# Editing a nanobody against guanine deaminase

The target is guanine deaminase from Alphaproteobacteria, an enzyme that converts guanine to xanthine.

Target sequence: MQIGRRGLLLATAAALSAHTTPSAAFSQKVVTRSADTLTDEERQHHERYMQMAIDLIDGGPPFGAVIVDHESGEVMCKGRNRGSSNRIYHGEMDAMINCGDEHPQLDWSRLTLYTTGEPCPMCMSAIIWNRIPRVVYATSIRKLTNIGLNQINLDTSTVAGAASFYSGEIISGILKDSTDKMFEDWMASR

Starting nanobody: QVQLQESGGGLVQAGGSLRLSCAASGRTSSIQIMGWFRQAPGKEREFVAAIIVAFGTTNYADSVKGRFTISRDNAKNTVYLQMNSLKPEDTAVYYCAAEAWGDFEPNEVYWGQGTQVTVSS

The two are predicted to dock like this:
Amino acid sequence: MQIGRRGLLLATAAALSAHTTPSAAFSQKVVTRSADTLTDEERQHHERYMQMAIDLIDGGPPFGAVIVDHESGEVMCKGRNRGSSNRIYHGEMDAMINCGDEHPQLDWSRLTLYTTGEPCPMCMSAIIWNRIPRVVYATSIRKLTNIGLNQINLDTSTVAGAASFYSGEIISGILKDSTDKMFEDWMASR
Amino acid sequence: QVQLQESGGGLVQAGGSLRLSCAASGRTSSIQIMGWFRQAPGKEREFVAAIIVAFGTTNYADSVKGRFTISRDNAKNTVYLQMNSLKPEDTAVYYCAAEAWGDFEPNEVYWGQGTQVTVSS
């Protein structure tokens, strides 16, 4: 191919091989955003579903989750902390198990998981294995730790970034002022 | 199982604009992320921009932020790179890339054949 300043263009047929490679191409496949950076329309959209997760809380620890199909806008499944029966049943785990049970043909690639607390490493690992492409949370792990809840102090984004096969979006802080207060009040009442 | 075809490259004066396209065909339903890389002569291939397919979330290299915009037409399985305020330093072969997930195997990475972008001073 020859390129001149007179604007003569030659289409190059010189191909570098267009082949699959065994290694990942993209090094940053997890995008993080905070509520403060969203448009009003985006934030209100996410707040609607986060409120539904909040509304599931009924006097126990204030962990609630809903999983929404982006195409239809429908809440596909719901979860809350059921740690009294099995300590791994965090709200997110409960919601994902219910999704699998209630919707055996679910297309997980279109889902958003809304949760009142930032997913712990266990829950984020389950989200990753289910390939749920978007997670929206309210109260952060750091906030939960600061008010005295037991947490594995490892950020959701760090867990997601460790999974070489996962691509997704994590949105923090949706309705966090409401959920921060709920966690504070719950801890104070213990 | 996925083929990527770039188009839209060419010669442009500094300060000008170009729009690159990348059409994906084949088993496109498992693609999670698509994007653009570039390679100038004598340099290593470098990341330019990416779009996460499910919700259209974008990410950019610092060197192109504010000048380049990646977007996707879901109906056509096509990704675009709008390149504005082009500089001679942007001269490179631009490659489209996609990663597709599998059940038990590592993700498959697909590359296009590349399209030349030349920015003259």
């Amino acid at each position: 191919m020859q390129i001149g300043r007179r604007g003569l263009l030659l289409a190059t047929a010189a191909a570098l091989s267009a082949h699959t490679t065994p290694s990942a191409a993209f090094s940053q496949k997890v995008v993080t955003r905070s509520a403060d950076t969203l448009t009003d329309e985006e934030r209100q959209h996410h707040e609607r579903y986060m409120q539904m997760a909040i509304d599931l809380i009924d006097g126990g620890p204030p962990f609630g989750a809903v999983i929404v199909d982006h195409e239809s806008g429908e809440v596909m499944c719901k979860g809350r902390n059921r740690g009294s029966s099995n300590r791994i049943y965090h709200g997110e785990m409960d919601a994902m198990i219910n999704c699998g049970d209630e919707h055996p043909q679910l297309d997980w690639s279109r889902l958003t998981l809304y949760t009142t607390g930032e997913p712990c490493p266990m829950c984020m690992s389950a989200i990753i294995w289910n390939r749920i492409p978007r997670v929206v949370y309210a109260t952060s792990i750091r906030k939960l730790t600061n008010i005295g809840l037991n947490q594995i102090n490892l950020d959701t984004s760090t867990v997601a970034g460790a999974a070489s096969f996962y691509s997704g979006e994590i949105i923090s802080g949706i309705l966090k002022d409401s959920t921060d207060k709920m966690f504070e009040d719950w801890m104070a009442s213990r | 199982q996925v083929q990527l075809q770039e188009s839209g490259g060419g010669l442009v004066q500094a300060g000008g604009s170009l729009r690159l396209s990348c059409a994906a065909s084949g088993r496109t339903s498992s693609i999670q992320i698509m994007g653009w890389f570039r390679q100038a002569p004598g340099k290593e291939r470098e990341f330019v921009a990416a779009i996460i397919v499910a919700f259209g979330t974008t990410n950019y290299a610092d060197s192109v932020k504010g000048r380049f915009t990646i977007s996707r037409d879901n109906a056509k399985n096509t990704v675009y790179l709008q390149m504005n305020s082009l500089k001679p330093e942007d001269t490179a072969v631009y490659y489209c890339a996609a990663e597709a997930w599998g059940d038990f195997e590592p993700n498959e990475v697909y590359w296009g054949q590349g399209t030349q972008v030349t920015v003259s001073s």

Numbering runs sequentially along each chain, without an antibody scheme. The site combines target loop residues, including A24 to F26, K29, H70, R131, P133 and F165, with strand residues such as V31, R134, G168 and E169.

All structures here are computer models, and the effects on binding are predicted from them, not measured. Each step edits the reference, the best design so far, which is initially the starting nanobody.

## Step 1

What does T to N at position 57, in CDR2, do?

Prediction: Affinity falls. Binder T57 rests against target V31 and hydrogen-bonds to target E169, whereas asparagine only grazes them. The pose shifts, and binder E99 loses its hydrogen bonds to the target backbone.

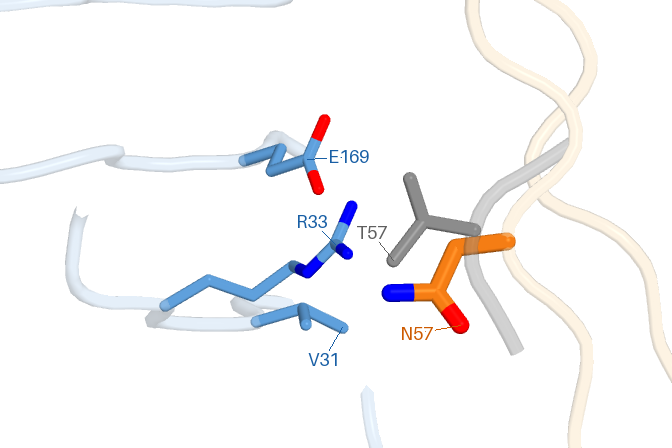
T to N at position 57 near target V31 and E169, with the old side chain gray, the new one orange and target residues blue. Throughout, dashed lines are the polar contacts of just the one model drawn; the text goes by what most predictions agree on, which may be fewer bonds.

## Step 2

What about I to V at position 52, in CDR2, with V to A at position 109, in CDR3?

Prediction: Affinity falls sharply, and the binder cannot be placed reliably. Binder I52 covered target V31 and G168, while binder V109 met target A24 and A25. Shortening both may remove useful nonpolar contact.

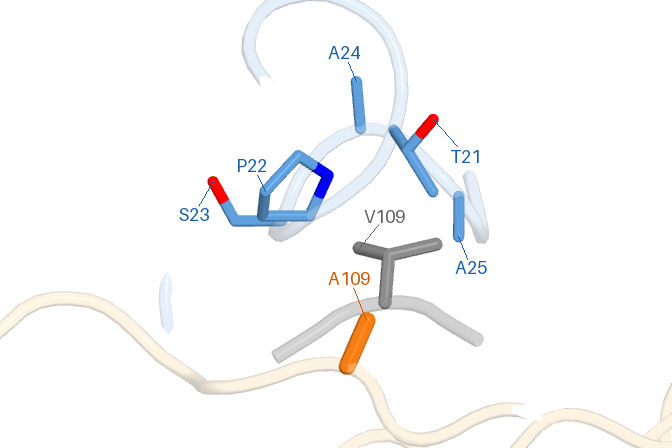
V to A at position 109, beside target A24 and A25.

## Step 3

How does F to Y at position 55, in CDR2, fare?

Prediction: Affinity falls steeply, with no dependable pose. Binder F55 sits against target H70, P133 and R134. Tyrosine adds only a hydroxyl, which may lack room or a hydrogen-bond partner there.

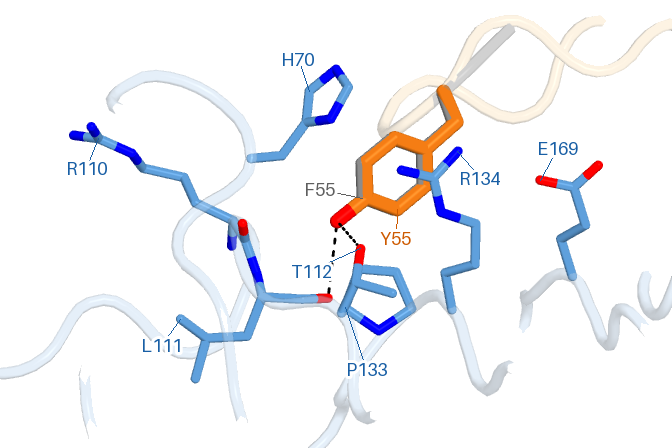
F to Y at position 55, among target H70, P133 and R134.

## Step 4

What if F to Y at position 55 comes with Y to F at position 110?

Prediction: Again affinity falls far, and the pose is uncertain. Binder Y110, in CDR3, had no lasting target contact, and step 3 suggests that the edit at 55 is enough to explain the loss.

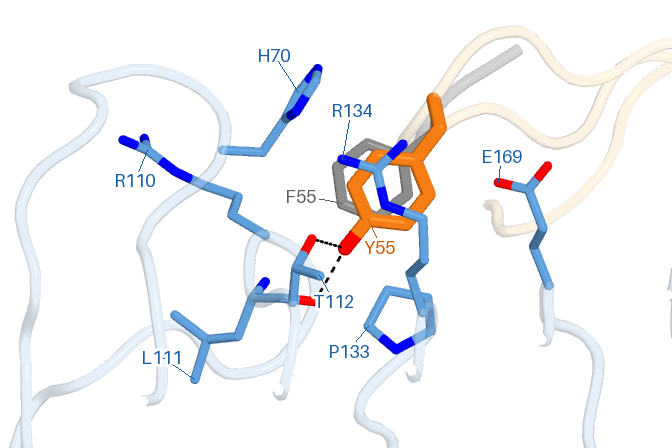
F to Y at position 55, with target H70, P133 and R134.

## Step 5

What follows from E to L at position 99 and D to E at position 103, both in CDR3?

Prediction: Affinity falls heavily, and no trustworthy pose emerges. Binder E99 formed a salt bridge with target K29 and hydrogen bonds to the backbone of target A25 and F26. A leucine side chain can do neither. Binder D103 only brushed target R131, so position 99 is the likelier cause, though it is not isolated.

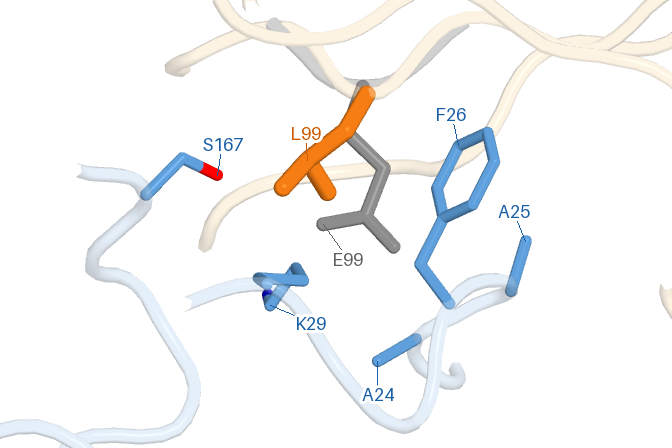
E to L at position 99, laid onto the reference pose near target A25, F26 and K29.

## Step 6

Does Y to L at position 110 make a difference?

Prediction: Affinity holds about level, and the reference stays. Neither side chain keeps in contact with the target. Binder Q32, in CDR1, loses contact with target S167 at little apparent cost.

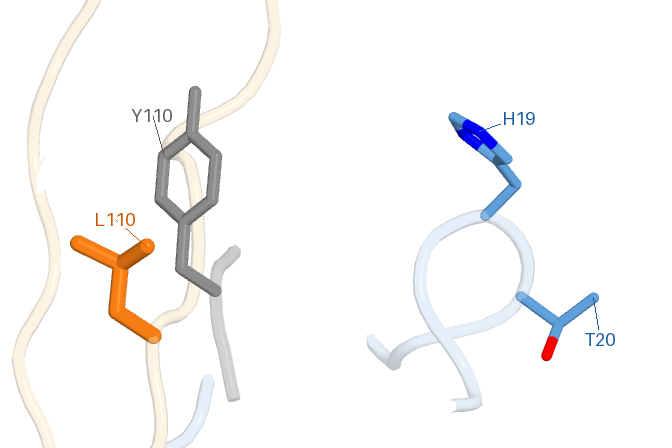
Y to L at position 110, with target H19 and T20.

## Step 7

What comes of G to D at position 102, in CDR3?

Prediction: Affinity rises, and this design becomes the reference. Both residues hydrogen-bond to target R131 through their backbone, and binder Q32 again leaves target S167, so the contacts do not explain the gain. Negative charge near the arginine, or a less flexible loop, may help.

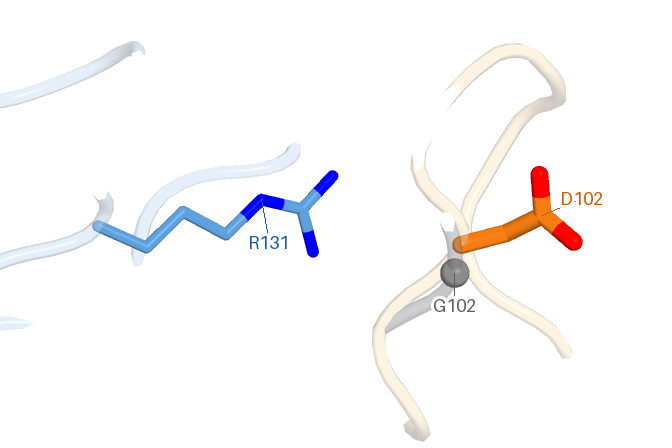
G to D at position 102, beside target R131.

## Step 8

How do F to Q at position 55, N to H at position 59 and N to L at position 107 work together?

Prediction: Affinity falls sharply, leaving the pose unresolved. The edits remove the ring at 55 and the amide of binder N107, a CDR3 residue that hydrogen-bonded to the backbone of target F165. Binder N59, in CDR2, made only glancing contact. Their shares of the loss cannot be separated.

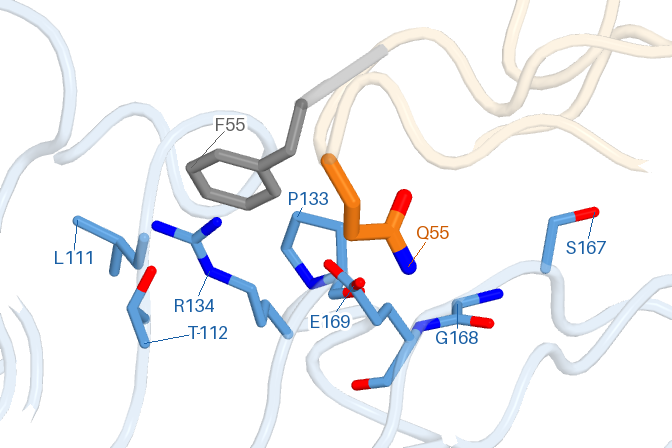
F to Q at position 55, laid onto the reference pose near target L111, P133 and R134.

## Step 9

What if F to Q at position 55 is paired with E to M at position 99?

Prediction: There is a large fall in affinity and no reliable placement. A polar side chain replaces the ring beside target P133, and a neutral one replaces the acid facing target K29. Either could be costly.

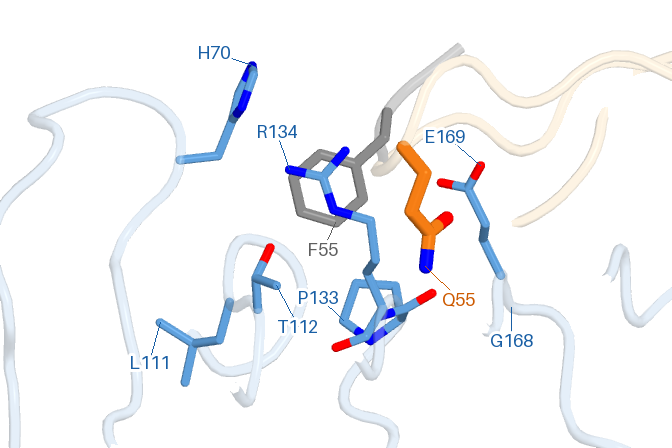
F to Q at position 55, overlaid on the reference pose with target H70, P133 and R134.

## Step 10

What results from I to Q at position 52 and E to Y at position 99?

Prediction: Affinity falls a long way, and the model cannot settle on a pose. Glutamine may suit nonpolar target V31 poorly, while tyrosine is bulky and cannot form the salt bridge to target K29.

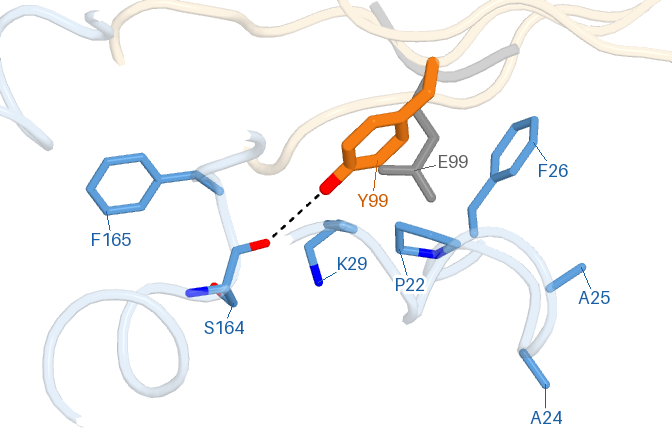
E to Y at position 99, near target A25, F26 and K29.

## Step 11

How about F to I at position 55 with E to A at position 99?

Prediction: Affinity falls, though a pose survives. Binder I55 still meets target P133 and R134, but trades target H70 and L111 for G168 and E169. Binder A99 touches target F26 without the former salt bridge or hydrogen bonds. New contacts elsewhere apparently do not compensate.

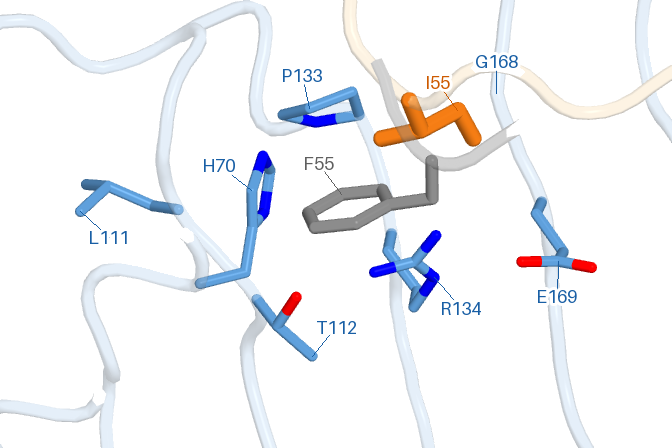
F to I at position 55, among target P133, R134, G168 and E169.

## Step 12

What does N to M at position 107 do by itself?

Prediction: Affinity falls. Methionine rests on target A24, giving up the hydrogen bond to the backbone of target F165. At target R131, a salt bridge from binder D103 appears as the bond from binder D102 is lost.

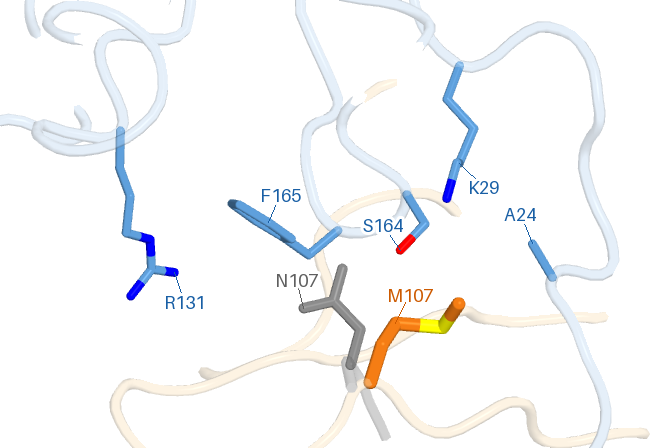
N to M at position 107, with target A24, R131 and F165.

## Step 13

Where do I to L at position 52 and T to S at position 57 lead?

Prediction: Affinity rises, and both edits enter the reference. Binder L52 still covers target V31 and G168, and binder S57 keeps the hydrogen bond to target E169 that asparagine lost. The contacts change too little to explain the gain or assign it to either edit.

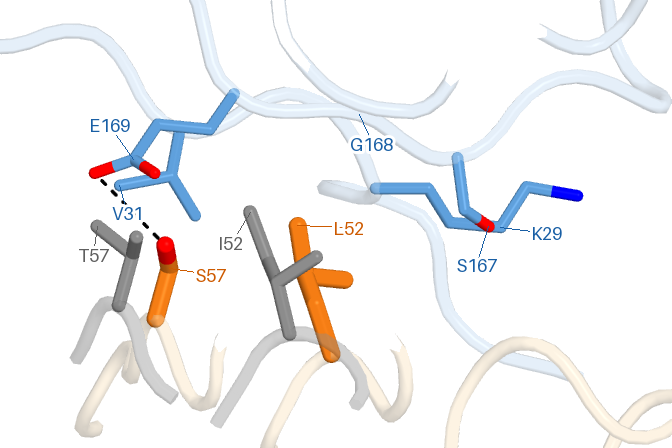
I to L at position 52 and T to S at position 57, near target V31, G168 and E169.

## Step 14

On this reference, how does N to M at position 107 fare?

Prediction: Once more, affinity falls. Methionine again exchanges target F165 for A24. Binder W101 gains a hydrogen bond to the backbone of target F165, but this seems not to replace asparagine's contribution.

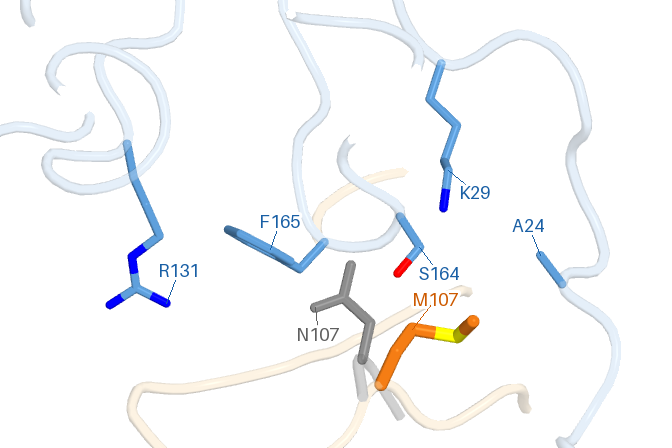
N to M at position 107, near target A24 and F165.

## Step 15

What happens with L to I at position 52, D to G at position 102 and F to S at position 104?

Prediction: Affinity falls. Binder position 52 keeps its partners, and 104, in CDR3, has no stable contact either way. Binder G102 only skims target R131, losing its backbone hydrogen bond. A role for D102 would fit step 7, but any of these edits could contribute.

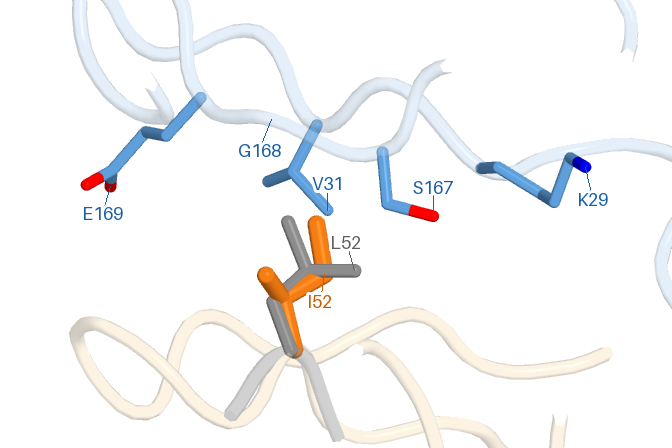
L to I at position 52, beside target V31 and G168.

## Step 16

What is the effect of E to M at position 99, N to W at position 107 and V to Y at position 109?

Prediction: Affinity falls steeply, without a credible pose. The binder loses polar groups that engaged target K29 and the backbone of target F26 and F165. The new rings may also crowd the site.

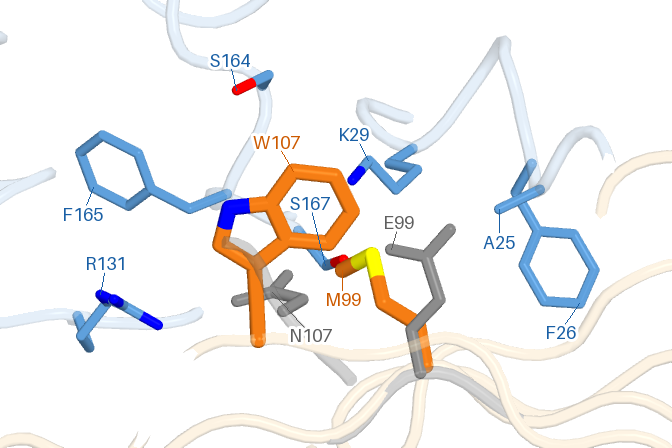
E to M at position 99 and N to W at position 107, laid onto the reference pose near target F26, K29 and F165.

## Step 17

What does F to G at position 55 bring?

Prediction: The fall in affinity is large. Glycine hardly reaches target H70 and R134 and loses target P133, suggesting that the ring fills an important space.

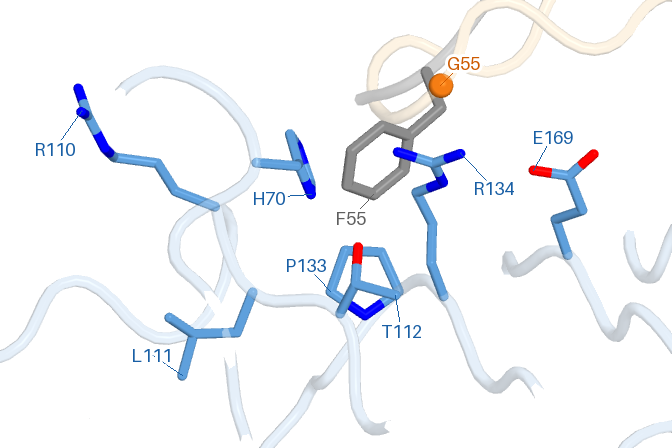
F to G at position 55, among target H70, P133 and R134.

## Step 18

How do N to I at position 59, W to D at position 101 and E to V at position 105 combine?

Prediction: Affinity rises, and all three edits are kept. Binder I59 lies against target Q28 and V31, where asparagine only grazed Q28. In CDR3, binder D101 adds a salt bridge to target R131, whose hydrogen bond to the binder backbone moves from D102 to D103. Binder V105 gives up a salt bridge to target R6. The gains plausibly outweigh that loss, though no edit is isolated.

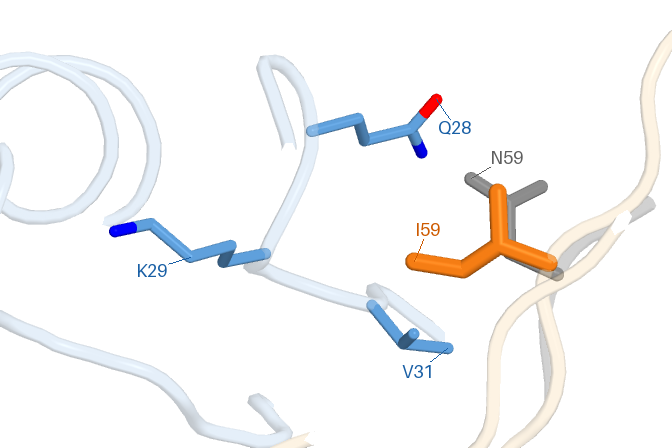
N to I at position 59, near target Q28, K29 and V31.

## What this target wants

The best design comes from step 18, with a confidently modelled interface and predicted affinity far above the start. It carries the new residues L52, S57, I59, D101, D102 and V105.

Final nanobody: QVQLQESGGGLVQAGGSLRLSCAASGRTSSIQIMGWFRQAPGKEREFVAAILVAFGSTIYADSVKGRFTISRDNAKNTVYLQMNSLKPEDTAVYYCAAEADDDFVPNEVYWGQGTQVTVSS

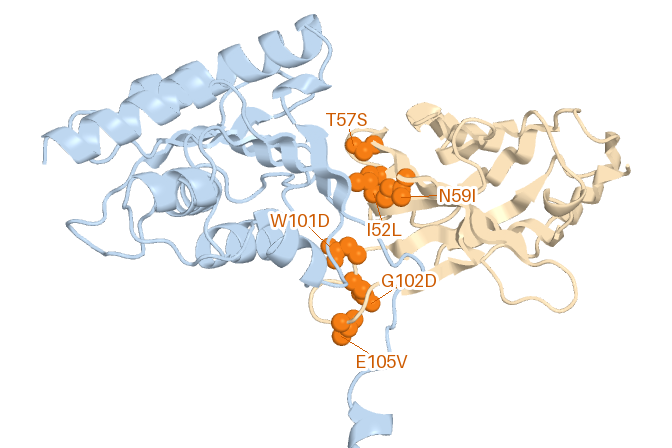
The final complex, with the target pale blue, the binder pale orange and side chains that differ from the start as orange spheres.

In the models, binder I33, F37, F47, A50 and A97 surround target F26, though no edit tests them. In CDR2, the predictions favor phenylalanine at 55 against target H70, P133 and R134. They also favor aliphatic side chains at 52 and 59 over target V31, and a small hydroxyl-bearing residue at 57 for target E169.

In CDR3, they favor glutamate at 99 for target K29 and the nearby backbone, asparagine at 107 for the backbone of target F165, and aspartates at 101 and 102 near target R131. The evidence for binder positions 52, 59, 99 and 101 comes only from combined edits.

The predictions argue against tyrosine or glycine at binder position 55, asparagine at 57, and exchanging the polar side chains at 99 and 107 for hydrophobic ones.